# Mutating a minibinder against an IDEAL domain protein

The target was an IDEAL domain-containing protein from Domibacillus.

Target sequence: MLREGEWKTVKIGGMTAVGYVSNIVQSEFYGYRVELTKVIWITDGKYLLRKPSPGIFTEEQLEPIGDFWDKHRDKETLIDLALLTGDKKWFEELTGRKLKWHTVE

Starting binder: MSRKERILRLIAIVLEIARSGGRSFAREFSKLKSEREIRAVLAILARYNGSPSEVEKLYKKVQ

The predicted pose of the binder on its target:
Amino acid sequence: MLREGEWKTVKIGGMTAVGYVSNIVQSEFYGYRVELTKVIWITDGKYLLRKPSPGIFTEEQLEPIGDFWDKHRDKETLIDLALLTGDKKWFEELTGRKLKWHTVE
Amino acid sequence: MSRKERILRLIAIVLEIARSGGRSFAREFSKLKSEREIRAVLAILARYNGSPSEVEKLYKKVQ
């Protein structure tokens, strides 16, 4: 179930837009409508900041924030964050390494 | 500025975006000085799905 303020992507005309859920309308008659306000557009691995642009989508059209970071990702900040918070699974995902078993308090 | 302080600054930026439900994005985004910082802010937003309560917990945990 989506919430206002969640971040999603949507594919439009060969591009991917990234935005936040700005409104949710639930109706017994019409079902579920999601307003996504798009702020970043991704094309050819580049991102462009654009004027906020609301659009109406179904939940099926909305996807998690995409993989554009995977191609050109600077993981150093994210790795530091995983370490600072003790998020072992996230750290292992980011680095491809297993943490040694020991108590880290 | 220490590494921890830089990370806390980025989390604070994300927290303001989250508290506004995304509406302050352009204002907060203008505070970012590099593509690396932009990617980090977006990744934190994605990781915690824009939740103000989760980002606030993150801030406290890093503090």

All structures and binding outcomes here were computed, and none was measured experimentally.

## Ala26His + Ala40Val

This variant ranked far better than the starting design and became the current lead. In helix 2, Ala26 had made no stable contact, whereas histidine reached the target's Val39, Leu49 and Pro52 and hydrogen-bonded to its Arg50 backbone. In helix 3, Val40 kept alanine's contact with target Thr77 and added Leu78. Both larger side chains plausibly filled unused space, though their contributions could not be separated.

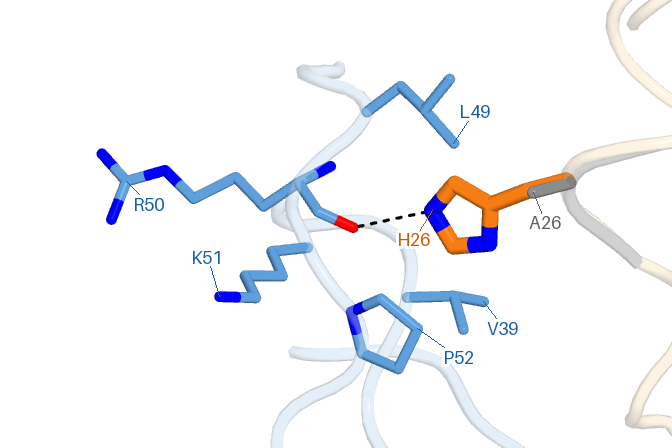
Ala26His near Val39, Leu49, Arg50 and Pro52, with the old side chain gray, the new one orange and target residues blue. Throughout, dashed lines are the polar contacts of just the one model drawn; the discussion ignores those that don't recur across predictions.

## Phe25Tyr + Phe29Tyr

The result was a predicted loss. On helix 2, Tyr25 kept phenylalanine's contacts with the target's Trp7, Val39, Ile40 and Leu49, while Tyr29 held Leu49 but lost Ile40. This hydrophobic patch may have offered little to repay burying a hydroxyl group.

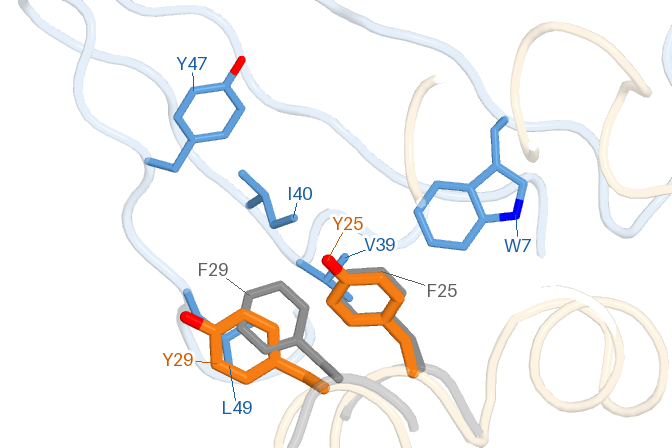
Phe25Tyr + Phe29Tyr beside target Trp7, Val39, Ile40 and Leu49.

## Phe25Trp + Tyr48Ile

This pair ranked far worse. Trp25 traded the target's Ile40 and Leu49 for Tyr20 and Pro52, and binder His26 lost its backbone hydrogen bond and some packing, suggesting that the larger ring crowded it. In helix 3, Ile48 gave up tyrosine's faint contact with target Asp87 and Trp90.

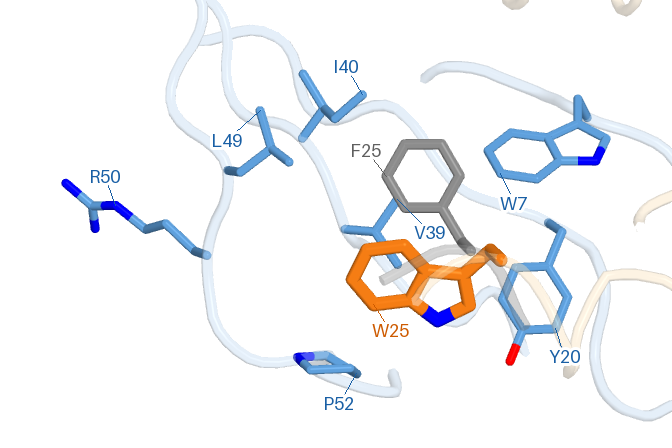
Phe25Trp among target Trp7, Tyr20, Val39, Ile40, Leu49 and Pro52.

## Leu45Phe + Asn49Ala

A large predicted loss followed, and the binder could not be placed reliably. Leu45 in helix 3 had rested on the target's Trp7, while the loop residue Asn49 had hydrogen-bonded to target Arg3, Glu6 and Trp7. Alanine cannot form side-chain hydrogen bonds, and phenylalanine may have fitted poorly, so either could have been responsible.

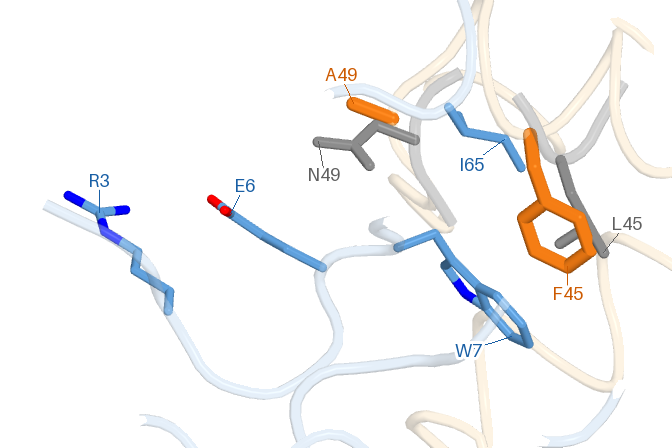
Leu45Phe + Asn49Ala near target Arg3, Glu6, Trp7 and Ile65.

## Ile38Gln + Ser51Asp

This variant ranked better and took over as the current lead. In helix 3, Gln38 replaced isoleucine's packing against target Tyr47 with a hydrogen bond. Loop residue 51 only grazed the target's Arg3 before and after, although aspartate's negative charge may have suited that neighbor.

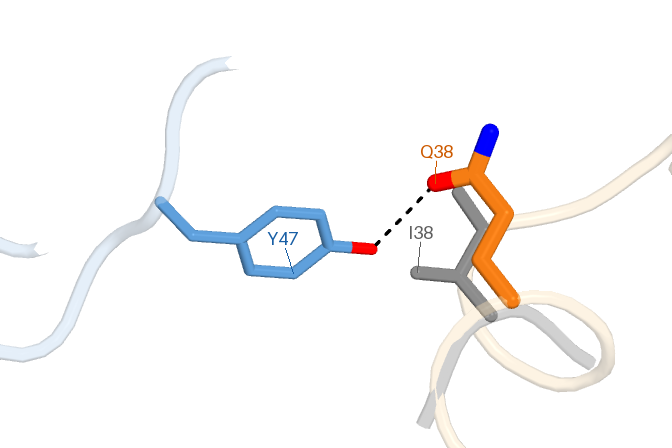
Ile38Gln next to target Tyr47.

## Ile7Met + Arg39His

The ranking was essentially unchanged, so the current lead stayed. Met7 in helix 1 lay against the target's Thr77 and Leu81, as isoleucine had. His39 in helix 3 kept target Tyr47 but gave up arginine's contacts with Trp69 and His72, which were apparently dispensable.

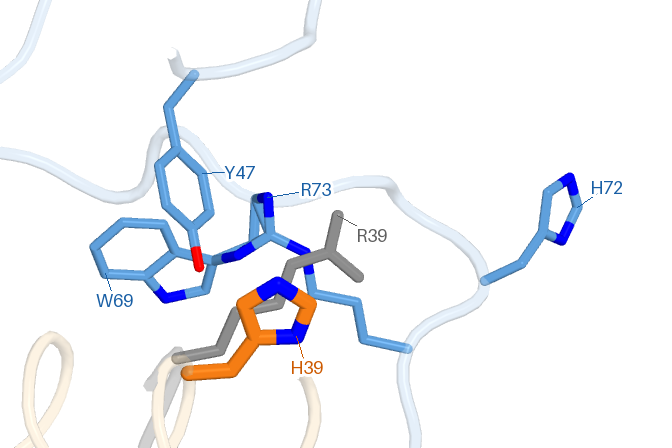
Arg39His with target Tyr47, Trp69, His72 and Arg73.

## Arg39Gln + Ala46Val

These mutations ranked far worse. Gln39 left the target's Trp69 but hydrogen-bonded to the backbone of His72 and Asp74. Val46, further along helix 3, added target Trp69 to alanine's contact with Ile65. The contacts did not explain the loss, though a β-branched side chain can sit awkwardly in a tightly packed helix.

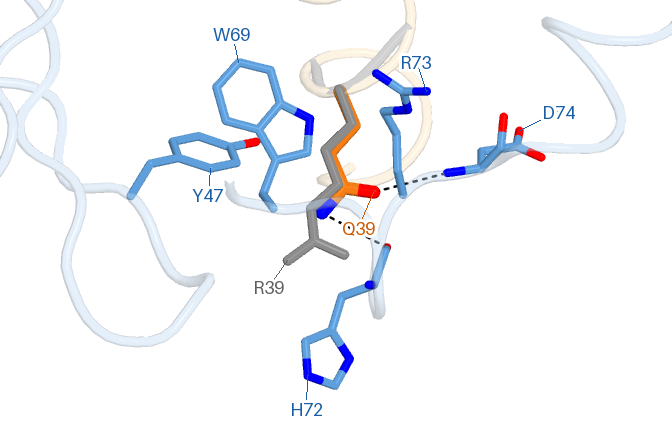
Arg39Gln near target Tyr47, Trp69, His72, Arg73 and Asp74.

## Arg3Glu + Tyr48Phe

The predictions showed no clear change, and neither mutation was kept. Glu3 in helix 1 gave up arginine's salt bridge to target Asp80, and binder Arg47 lost its bridge to target Glu93. Phe48, like tyrosine, only brushed the target's Asp87 and Trp90. Those bridges and the hydroxyl seemed to contribute little.

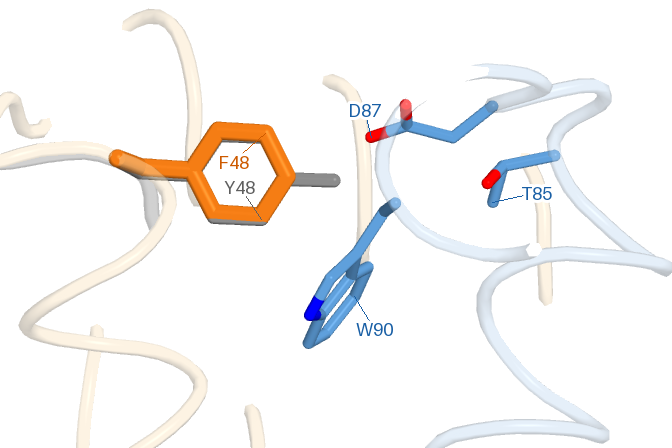
Tyr48Phe beside target Thr85, Asp87 and Trp90.

## Gln38Ile + Arg39Phe

This variant ranked level with the current lead, which was retained. Ile38 went back from hydrogen bonding to packing against target Tyr47, while Phe39 kept the target's Trp69 and His72 and exchanged Tyr47 for Arg73. Unless the mutations offset each other, glutamine's hydrogen bond was not essential.

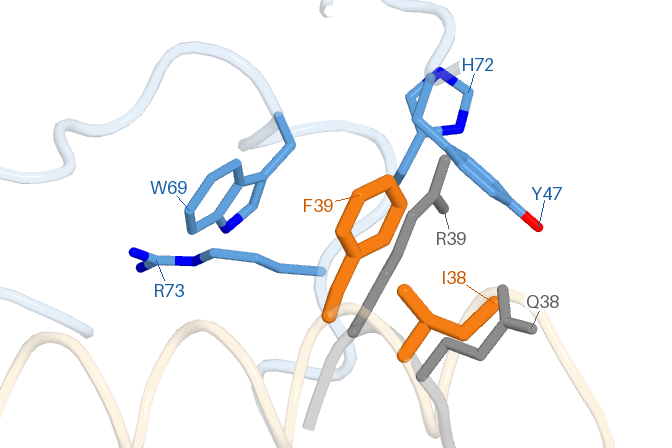
Gln38Ile + Arg39Phe around target Tyr47, Trp69, His72 and Arg73.

## Glu35Asp + Leu45His

The predicted loss was large. Early in helix 3, Asp35 hydrogen-bonded to target Tyr47 where glutamate had packed, and His45 added a hydrogen bond to leucine's contact with target Trp7. However, binder Arg36 lost its salt bridge to target Asp74, and His26 slipped off target Leu49. A polar ring may also have been a poor substitute for leucine.

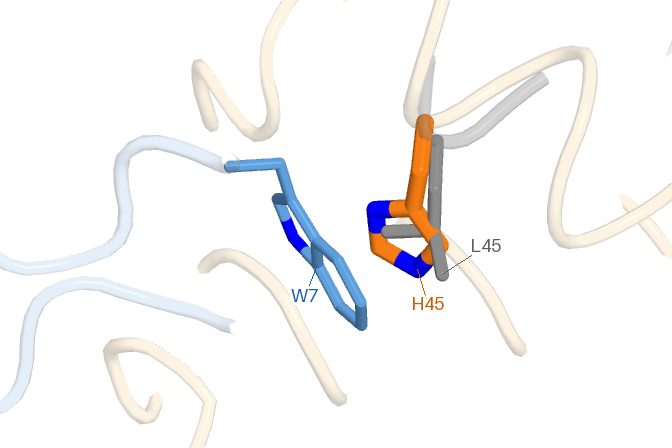
Leu45His against target Trp7.

## Arg23Val + Arg36His

The ranking hardly moved, leaving the current lead in place. Residue 23 in helix 2 only skimmed target Tyr20 in either form. His36 in helix 3 still touched the target's Asp74 but replaced the salt bridge with a hydrogen bond to Thr77, suggesting that arginine was not required there.

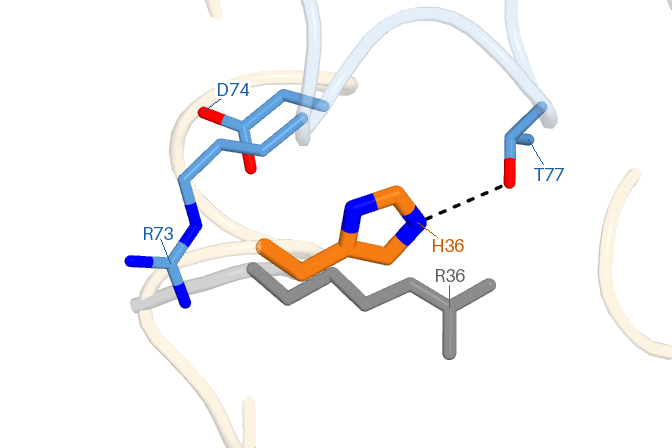
Arg36His near target Arg73, Asp74 and Thr77.

## Phe29Ile + Leu45Ser

This combination ranked worse. Ile29 scarcely reached the target's Leu49, on which phenylalanine had rested, while Ser45 still touched target Trp7 but offered less nonpolar surface. Binder Glu35 and Gln38 also lost hold of target Tyr47. The smaller side chains probably left the interface less well filled.

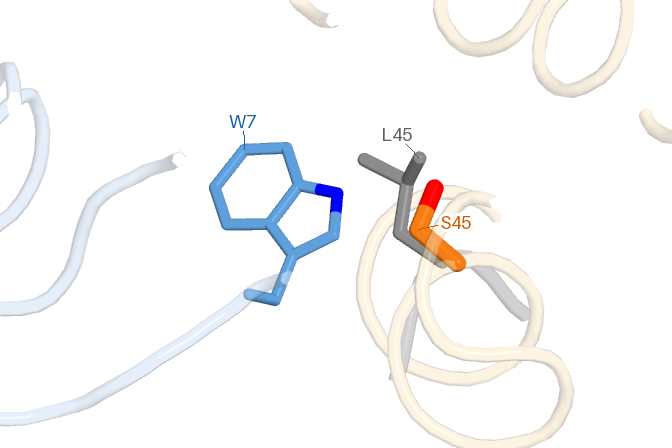
Leu45Ser beside target Trp7.

## Arg36Asp + Arg39Ala

This pair brought a predicted gain and became the current lead. Residue 36 switched its salt bridge from the target's Asp74 to Arg73, and binder Glu35 also paired with Arg73. Ala39 gave up arginine's packing on target Tyr47, Trp69 and His72. Removing the arginines plausibly gave target Arg73 room and a negatively charged surface to settle against.

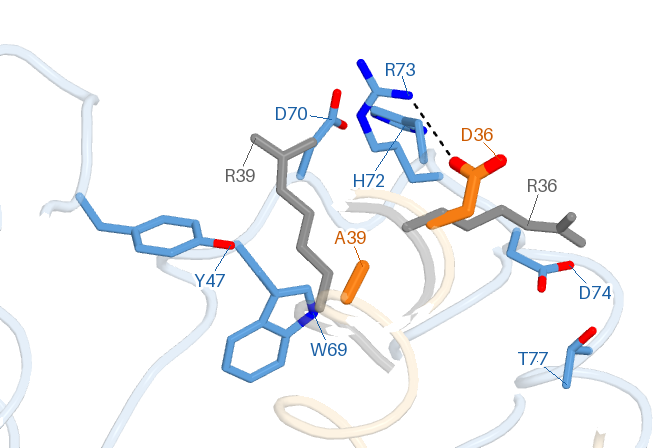
Arg36Asp + Arg39Ala around target Tyr47, Trp69, His72, Arg73 and Asp74.

## Arg47Tyr + Gly50Trp

The variant ranked far worse, with no dependable model of the complex. Arg47 in helix 3 had lain on the target's Trp90 and formed salt bridges with Asp87 and Glu93, which neutral tyrosine cannot do. Gly50 had sat near target Arg3, Gly5 and Trp7, in a binder loop that may not have accommodated tryptophan.

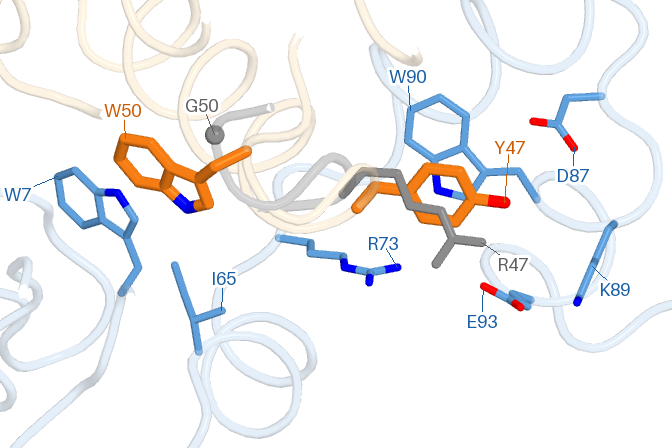
Arg47Tyr + Gly50Trp with target Trp7, Asp87, Trp90 and Glu93.

## Arg3Lys + Leu42Trp

These changes gave a predicted loss. Lys3 preserved the salt bridge to target Asp80. Midway along helix 3, Trp42 kept the target's Trp69 but traded Tyr47 and Phe68 for Trp7, Val18, Ile40 and Ile65. Its bulk may have displaced the helix, since binder Ala43 and Ala46 left target Trp69 and the Asp36 salt bridge broke.

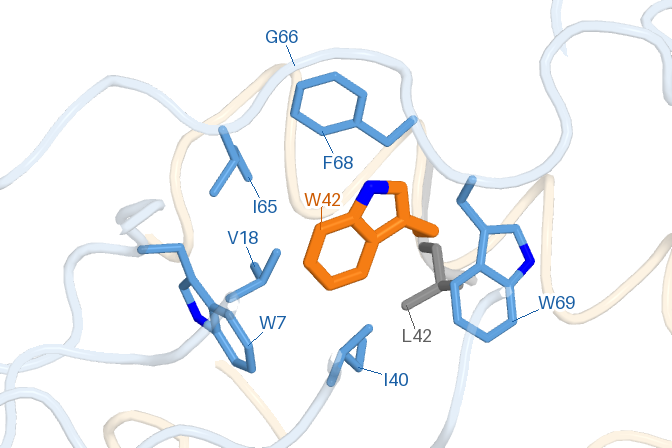
Leu42Trp among target Trp7, Val18, Ile40, Ile65, Phe68 and Trp69.

## Asp36Lys + Leu45Trp

This variant ranked far below the current lead. Lys36 abandoned the target's Arg73 to pair with Asp74, much as arginine once had. Trp45 stayed on target Trp7, but binder Phe25 and His26 lost packing on target Leu49 and Val39, respectively. The large ring may have pushed helix 2 aside, compounding the charge reversal.

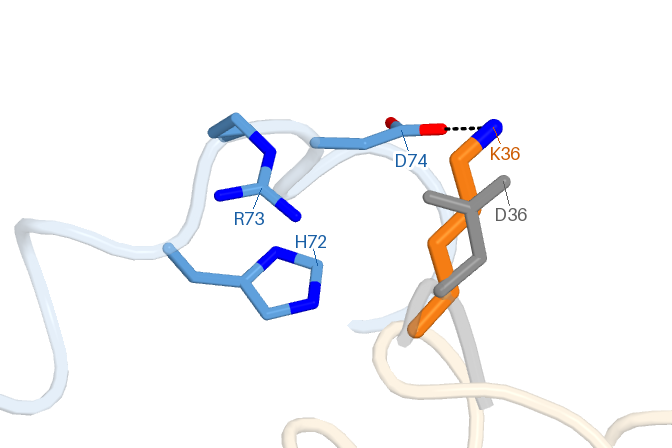
Asp36Lys near target His72, Arg73 and Asp74.

## Phe29Tyr + Gln38Lys

The pair ranked worse. Tyr29 still touched target Leu49, but Lys38 lost glutamine's hydrogen bond to target Tyr47 and found no lasting partner. Binder Glu35 also lost its salt bridge to target Arg73, perhaps because of the added positive charge nearby.

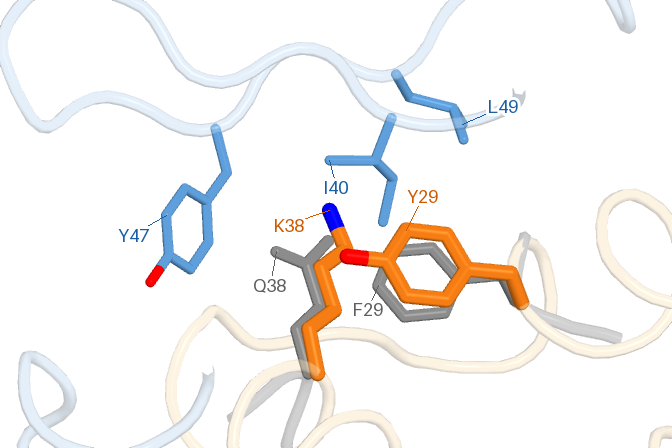
Phe29Tyr + Gln38Lys beside target Ile40, Tyr47 and Leu49.

## Leu42Phe + Ala46Trp

The outcome was a predicted loss. Phe42 exchanged the target's Phe68 for Ile40, while Trp46 extended beyond Ile65 and Trp69 to Trp7, Val18 and Phe68. Meanwhile, binder Asp36 lost its salt bridge to target Arg73. The broader aromatic contact may have cost helix 3 its close fit.

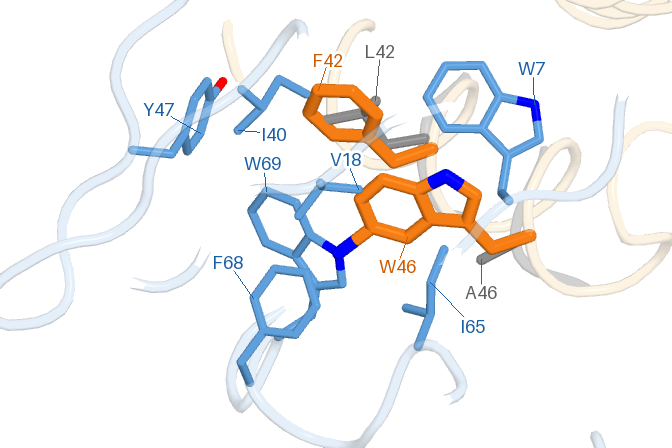
Leu42Phe + Ala46Trp among target Trp7, Val18, Ile40, Ile65, Phe68 and Trp69.

## Gln38Tyr + Val40Glu

This variant ranked worse than the current lead. Tyr38 packed against target Tyr47 in place of the hydrogen bond. Glu40 hydrogen-bonded to the target's Thr77 but lost valine's contact with Asp74. A carboxylate was probably unwelcome between acidic Asp74 and nonpolar Leu78, though it was not tested alone.

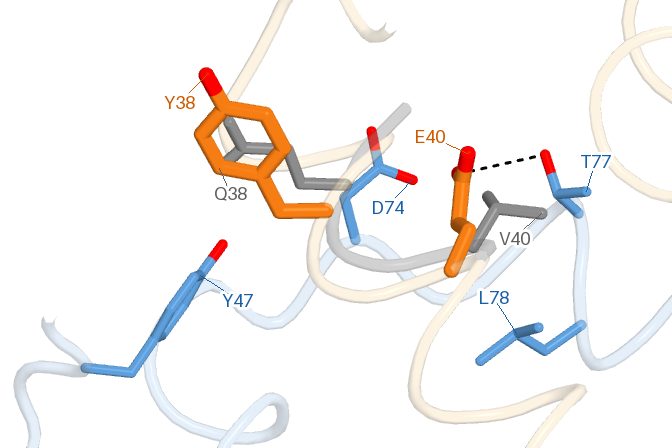
Gln38Tyr + Val40Glu near target Tyr47, Asp74, Thr77 and Leu78.

## The final design

The best design carried Ala26His + Arg36Asp + Ile38Gln + Arg39Ala + Ala40Val + Ser51Asp. It ranked far better than the start, and its interface was predicted with confidence.

Final binder: MSRKERILRLIAIVLEIARSGGRSFHREFSKLKSEDEQAVVLAILARYNGDPSEVEKLYKKVQ

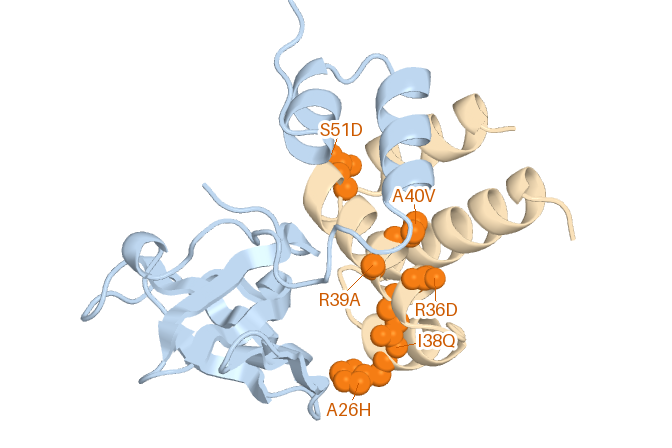
The final complex, with the target pale blue, the binder pale orange and mutated side chains as orange spheres.

## What the target wants from a binder

Because mutations came in pairs, preferences at single positions were inferred. On helix 2, the predictions favored phenylalanine at 25 and 29 against the target's patch of Trp7, Val39, Ile40 and Leu49, with His26 reaching its Arg50 backbone. On helix 3, they favored modest nonpolar side chains: Val40 by target Thr77 and Leu78, Leu42 and Ala46 by target Trp69, and Leu45 on target Trp7. Binder Ala43, Ile44, Leu58 and Val62 added packing but were never varied.

The preferred polar arrangement put acidic residues at 35 and 36 facing target Arg73, with a small residue at 39. It also kept binder Arg47 by target Asp87 and Trp90, and binder Asn49 by target Glu6. Positions 3, 7 and 23 appeared more forgiving.

The predictions disfavored variants that enlarged residue 25, 42 or 46, replaced Phe29 or Leu45, or introduced Lys38, Glu40 or Trp50. Extra contacts from a bulky side chain often came at the expense of those its neighbors had already made.